The target was an HPr family phosphocarrier protein from an unclassified Cohnella.

Target sequence: MQNQFVIQNLLGLHVRPAKAIVASASQFNCAIHLEKGGARFSAKSLIGVLSAGIKFGDTVTLIAEGEGEAEAMKTIGDLLASPIEENPAKKVQQP

Starting nanobody, numbered sequentially along the chain: QVQLQESGGGLVQAGGSLRLSCAASGNTSGISFSGWYRQAPGKEREFVAGIADGIAKYADSVKGRFTISRDNAKNTVYLQMNSLKPEDTAVYYCAAFKRRISQLYWGQGTQVTVSS

Predicted structure:
């Protein structure tokens, strides 16, 4: 199964969001890929995700094929669609 | 379901200006990103400008010349294109994305042709 996403991370899929994607994708047995501009990159490879050069506004196809593909699509899709994290400082300030 | 309708394309001389409009209709609540893309003959569709959460970003090739804006009351997104160059010639597409349902919508495209 596959779906398209617009990347809304202001700095794109840099090291932090890329690590989160790889860690999550590695929990699934299915094949998981990101596709941009006809090039396909494994979502289970940190070097692959970083080398894709995915930036704010890029459209990316998430492809999940195999056992657990529906759950993988939702879980990884939510990571791809996530905006910039706004509140790490607010969490630190709460008593 | 969202329908997107582009308008404002046409033929313009180099150095001129155009304003593209993208009117959204249907269930427009929940649009988290609106943007403009373009595709020249023989090239891939490329990002031009996008706006999310009040923050606008631009491709390097158009910074300082193009401005994206949104009129929430009209559900319309604009691309003001100034100092146009022949290299800006392309079909321009608007897109809208709903984060919660991970749904991407495209317009039909409008032709922009910049003559030297």

All structures were computed, and every effect on binding is a judgment drawn from a predicted interface rather than a measurement.

The first mutant changed Phe97 to Gly in the binder's CDR3, and the predicted result was a large drop in binding relative to the starting design, which served as the reference. The ring had rested against the target's strand residues Phe5 and Val6 and its helix residue Ala81. With glycine, the complex could not be modelled reliably, probably because nothing was left to cover that nonpolar patch.

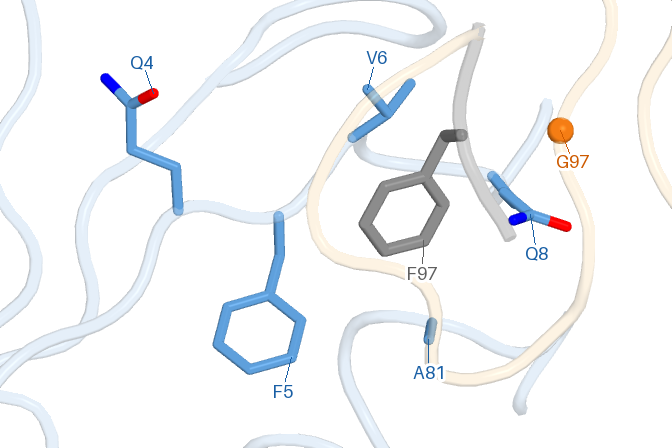
Phe97 to Gly near target Phe5, Val6 and Ala81, with the old side chain in gray, the new one in orange and target residues in blue. The close-ups each come from a single predicted structure, whose polar contacts are dashed; a bond that most other predictions lack is treated as absent in the text.

The binder bearing Arg99 to Leu, also in CDR3, was predicted to engage the target far less tightly than the reference. Arginine had hydrogen-bonded to the backbone of target Ala81 and lain against Ala81 and Pro83. Leucine is shorter and has no side-chain donor, which may explain why no dependable binding arrangement emerged.

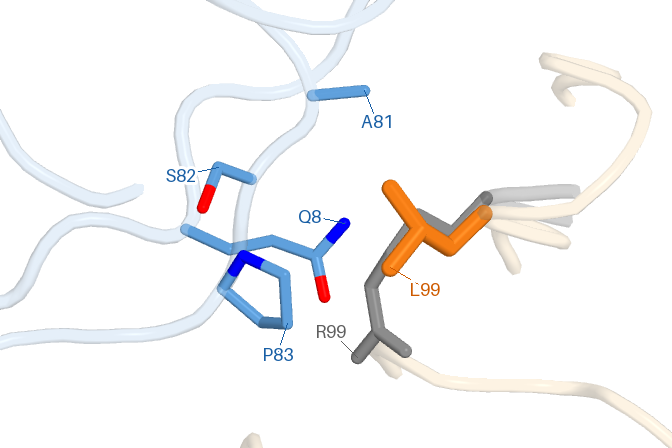
Arg99 to Leu, with target Gln8, Ala81 and Pro83.

Changing Ser102 to Arg in CDR3 gave a binder likely on par with the reference. Serine had touched target Phe5 and made a backbone hydrogen bond to Asn3. Arginine kept the Phe5 contact and reached the target's helix, touching Gly77, forming a salt bridge with Asp78 and hydrogen-bonding to the backbone of Met73 and Lys74. The binder's Ser32 also gained a backbone bond to target Gln8. The bond to Asn3 disappeared, however, perhaps cancelling these gains, and the change was not kept.

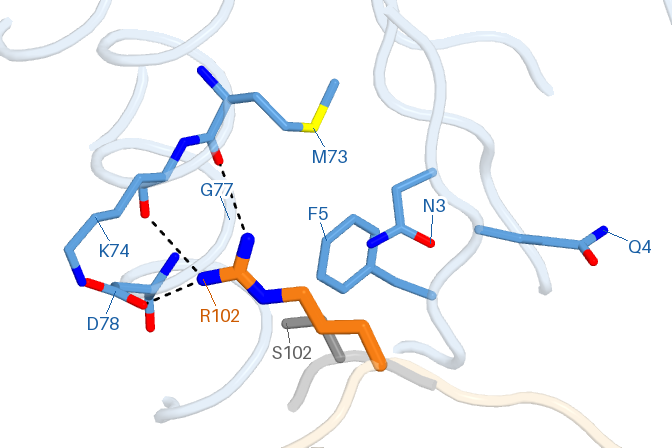
Ser102 to Arg, with target Asn3, Phe5, Met73, Lys74 and Asp78.

The mutant combining Phe33 to Ile in CDR1 with Ala52 to Ser in CDR2 was expected to bind much less avidly than the reference. Phe33 had covered target Val6, Gln8, Phe56 and Gly57, and Ala52 had also touched Phe56. No trustworthy complex was obtained. Losing the ring or adding a hydroxyl beside a nonpolar surface could each have hurt, and the two were not separated.

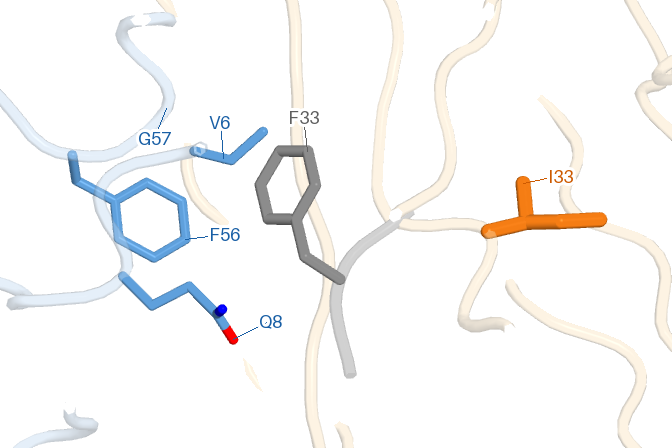
Phe33 to Ile, laid onto the earlier design's pose, with target Val6, Gln8, Phe56 and Gly57.

For Ser32 to Asp in CDR1 together with Arg99 to Tyr, the computed effect on binding was a large decrease. Ser32 had hydrogen-bonded to target Gln8, and Arg99 to the backbone of Ala81. The mutant's placement on the target was too uncertain to read new contacts from, and this pair alone could not show which change was responsible.

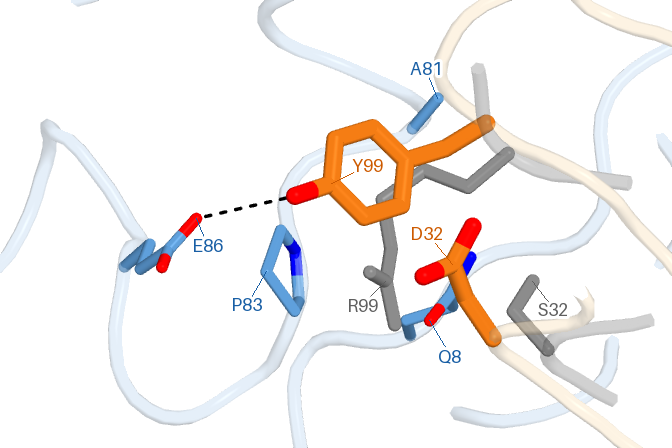
Ser32 to Asp and Arg99 to Tyr, with target Gln8, Ala81 and Pro83.

With Arg100 changed to Gly in CDR3, the binder was predicted to hold the target far more tightly than the reference did. Neither residue made a lasting contact with the target, and the only gain was a hydrogen bond from the binder's framework Trp106 to target Gln4. The contacts hardly explain so large an effect, though glycine may have let the loop adopt a more suitable shape. This mutant became the reference.

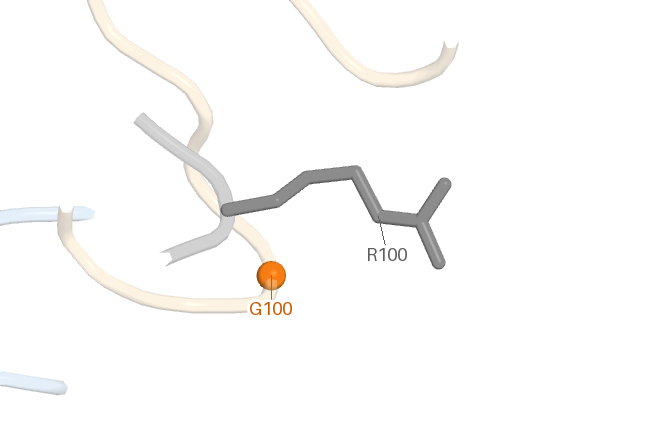
Arg100 to Gly, with no target residue close enough to be drawn.

Ser102 to Asn made for a likely better binder than the reference. Asparagine preserved the backbone hydrogen bond to target Asn3 and the contact with Phe5, and added a hydrogen bond to Asp78. Unlike arginine, it reached the target's helix without letting go of the strand, which plausibly accounts for the gain. Asn102 joined Gly100 in the reference.

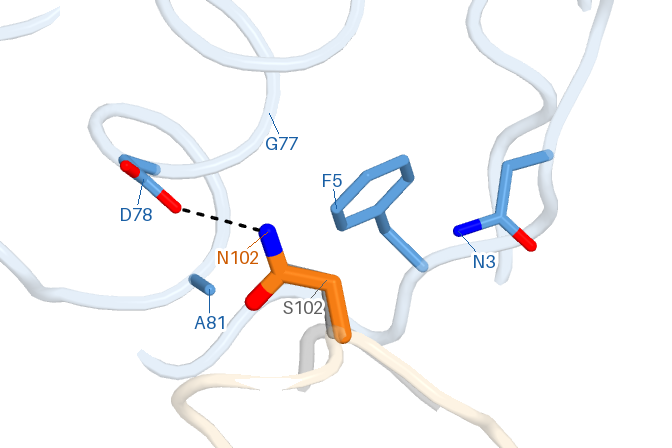
Ser102 to Asn, with target Asn3, Phe5 and Asp78.

The mutant carrying Ser32 to Asp alone was likely to bind far less avidly than the reference. Serine's hydrogen bond to target Gln8 gave way to a glancing contact. The binder's Phe33 also lost touch with target Gly57, and its Ala52 with Gln8. A carboxylate is costly to strip of water and seemed to fit poorly here, so it may have been enough to undo the earlier pairing with Tyr99.

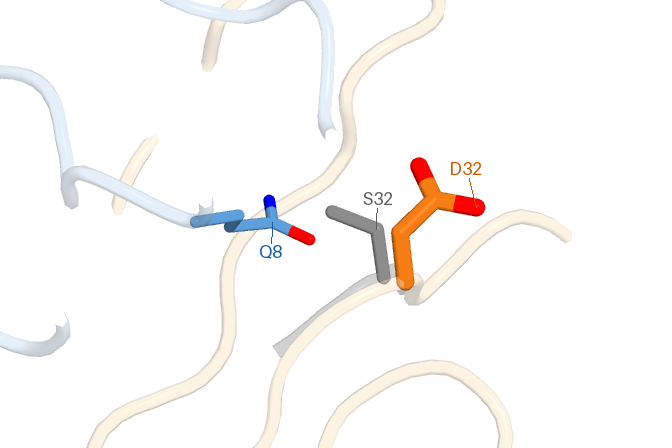
Ser32 to Asp, with target Gln8.

Predicted binding fell sharply when Phe97 was changed to Tyr. The new ring met the same target residues, Phe5, Val6 and Ala81, so the contacts did not explain the loss. One possibility is that the hydroxyl was forced into a snug, nonpolar site with no hydrogen-bonding partner.

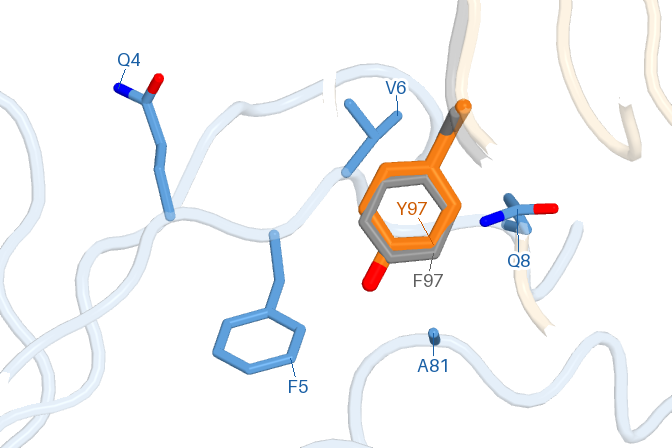
Phe97 to Tyr, with target Phe5, Val6 and Ala81.

The binder bearing Asn102 to His was modelled as engaging the target about as tightly as the reference. Histidine retained the bonds to target Asn3 and Asp78 and the contact with Phe5. It also lay against Lys74, Gly77 and Asp78 and bonded to the Asp78 backbone. Bridging strand and helix apparently mattered more than covering extra surface, and Asn102 stayed.

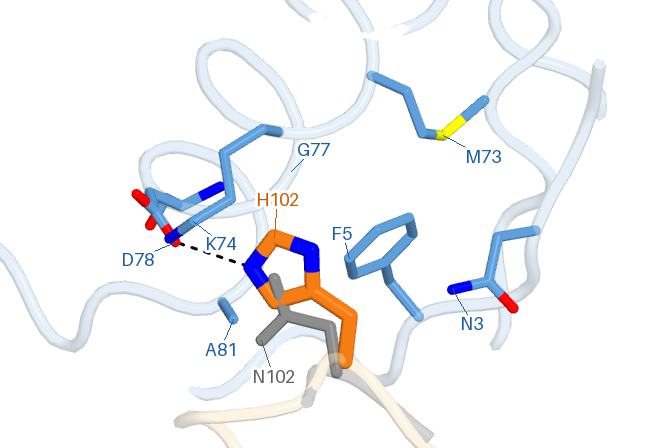
Asn102 to His, with target Asn3, Phe5, Lys74, Gly77 and Asp78.

Phe33 to Leu gave a likely poorer binder than the reference. Leucine held none of the ring's contacts with target Val6, Gln8, Phe56 and Gly57. Its neighbors shifted: the binder's Ser34 picked up Val6 and Ala52 traded Gln8 for Leu10, while Ser32 lost its bond to Gln8 and framework Tyr37 left Thr59. Hydrophobicity alone seemed unable to replace a broad, flat ring.

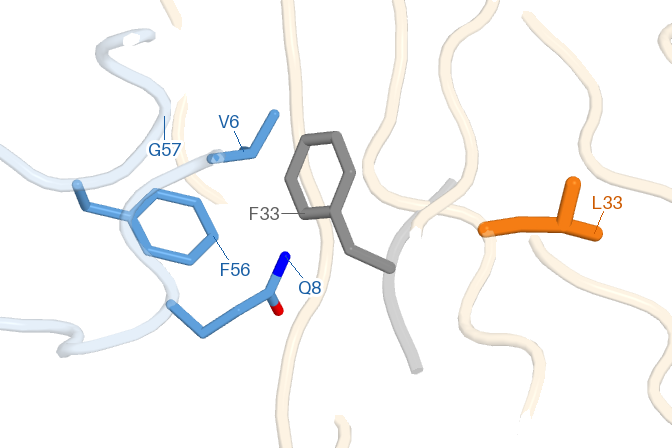
Phe33 to Leu, with target Val6, Gln8, Phe56 and Gly57.

The Lys57 to Tyr mutant, in CDR2, was expected to bind much less avidly than the reference. Tyrosine still lay against target Leu10 and Phe56 but lacked lysine's hydrogen bond to the Leu10 backbone. The binder's Phe33, Ala52 and Phe97 also lost contact with target Gly57, Gln8 and Val6, respectively. Lysine's flexible chain and terminal amine probably suited this loop, whereas a rigid ring disturbed the wider fit.

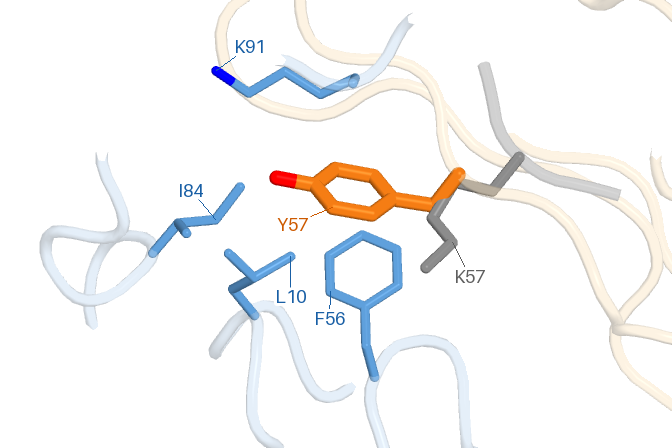
Lys57 to Tyr, with target Leu10 and Phe56.

For Ala52 to Val with Asp53 to Arg, both in CDR2, the predicted effect was an increase in binding. Valine touched target Gln8 and Phe56, as alanine had. Aspartate had made no lasting contact, whereas arginine formed a salt bridge with target Glu85. Elsewhere, the binder's Arg99 lost a hydrogen bond it had been making to Gln8. Better charge pairing and a fuller fit were both plausible causes, but neither change was tested alone. Both entered the reference.

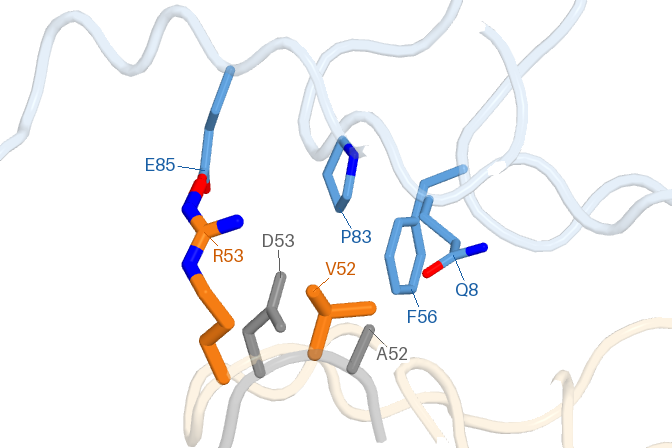
Ala52 to Val and Asp53 to Arg, with target Gln8, Phe56 and Glu85.

The binder bearing Phe97 to Tyr, made this time on the updated reference, was predicted to engage the target far less tightly. Contacts with target Phe5, Val6 and Ala81 again persisted, and the binder's Arg99 gained one with Pro83. The contacts still offered no explanation, but the repeat strengthened the inference that this site had no place for a hydroxyl.

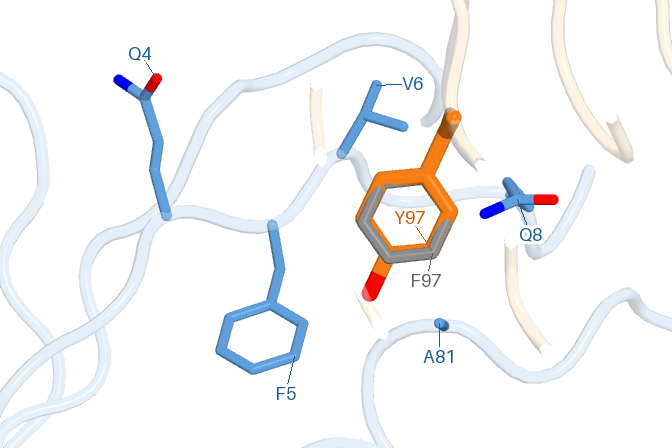
Phe97 to Tyr in the updated reference, with target Phe5, Val6 and Ala81.

Ile55 to Met in CDR2 left the binder likely on par with the reference. Both side chains rested on target Leu10, suggesting that this contact needed nonpolar surface more than a particular shape. Ile55 was retained.

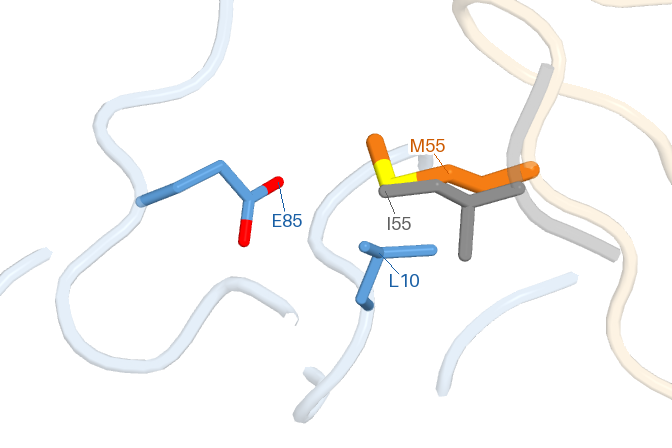
Ile55 to Met, with target Leu10 and Glu85.

The Phe97 to Ile mutant was likely to bind far less avidly than the reference. Isoleucine touched target Val6 and Gln8 but no longer Phe5 or Ala81. The binder's Asn102 picked up Ala81 while losing its bonds to Asn3 and Asp78, and Val52 lost contact with Gln8. The shorter, branched side chain apparently could not span strand and helix as the ring had.

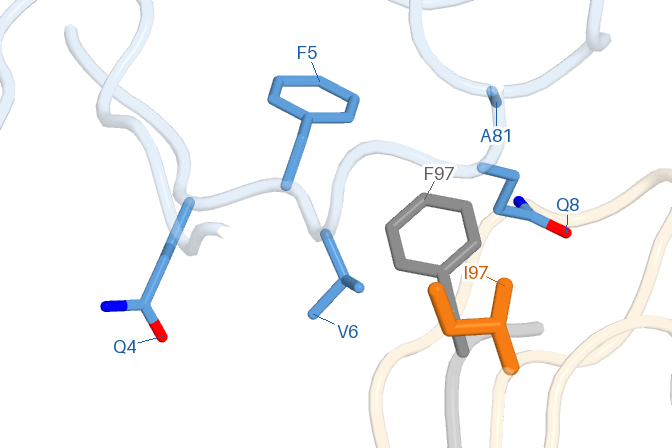
Phe97 to Ile, with target Phe5, Val6, Gln8 and Ala81.

Computed binding was essentially unchanged by Phe33 to Tyr. The ring kept its contacts with target Val6, Gln8, Phe56 and Gly57. Unlike position 97, this site seemed to have room for a hydroxyl, though it brought no advantage and Phe33 stayed.

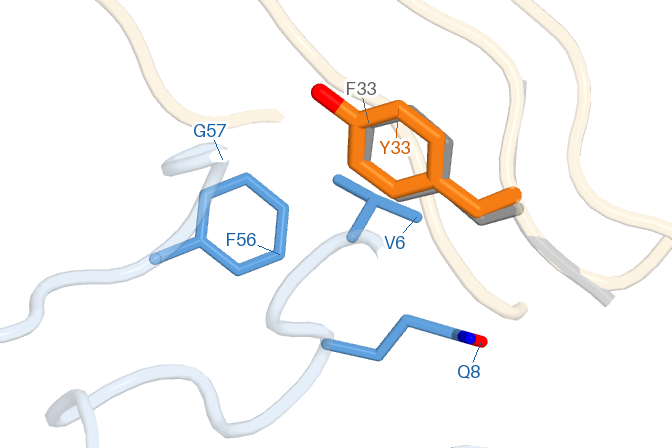
Phe33 to Tyr, with target Val6, Gln8, Phe56 and Gly57.

The binder bearing Phe33 to Gln and Arg53 to Lys was predicted to engage the target much less tightly than the reference. The changes removed the ring from the target's Val6 and Phe56 patch and replaced the arginine paired with Glu85, and no reliable complex emerged. Lysine preserves the charge and other non-aromatic residues at position 33 had fared poorly, so glutamine was the likelier cause, although it was not isolated.

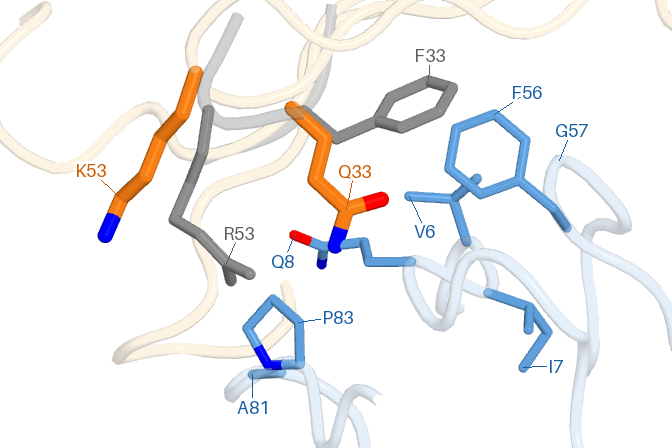
Phe33 to Gln and Arg53 to Lys, laid onto the earlier design's pose, with target Val6, Gln8, Phe56 and Gly57.

The best design overall carried Ala52 to Val, Asp53 to Arg, Arg100 to Gly and Ser102 to Asn. Its interface was modelled with confidence, and it was predicted to bind far better than the start.

Final sequence: QVQLQESGGGLVQAGGSLRLSCAASGNTSGISFSGWYRQAPGKEREFVAGIVRGIAKYADSVKGRFTISRDNAKNTVYLQMNSLKPEDTAVYYCAAFKRGINQLYWGQGTQVTVSS

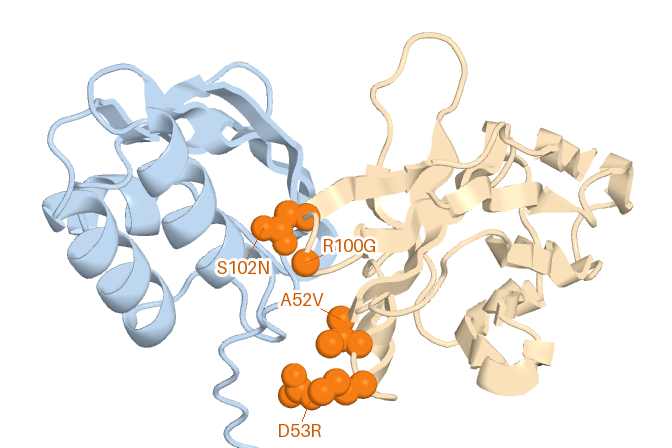
The whole final complex, with the target in pale blue, the binder in pale orange and side chains that differ from the start as orange spheres.

The predictions favored a binder that covered the target's strands with two aromatic rings. Position 97, over target Phe5, Val6 and Ala81, needed phenylalanine, while position 33, over Val6, Gln8, Phe56 and Gly57, accepted phenylalanine or tyrosine. The binder's Tyr37, Phe47, Leu104 and Trp106 extended this surface across target Gln4, Val6, Phe56, Gly57 and Thr59, but were never varied.

Around that core, the predictions favored serine at 32 for target Gln8, lysine at 57 for the Leu10 backbone, and isoleucine or methionine at 55 against Leu10. Asparagine or histidine at 102 linked target Asn3 and Asp78, and Arg99 was best left beside Ala81. Glycine was preferred to arginine at 100 despite making no steady contact, and Val52 and Arg53 were favored as a pair, facing target Phe56 and Glu85. The changes to avoid were non-aromatic residues at 33 or 97, tyrosine at 57 or 97, aspartate at 32 and leucine at 99.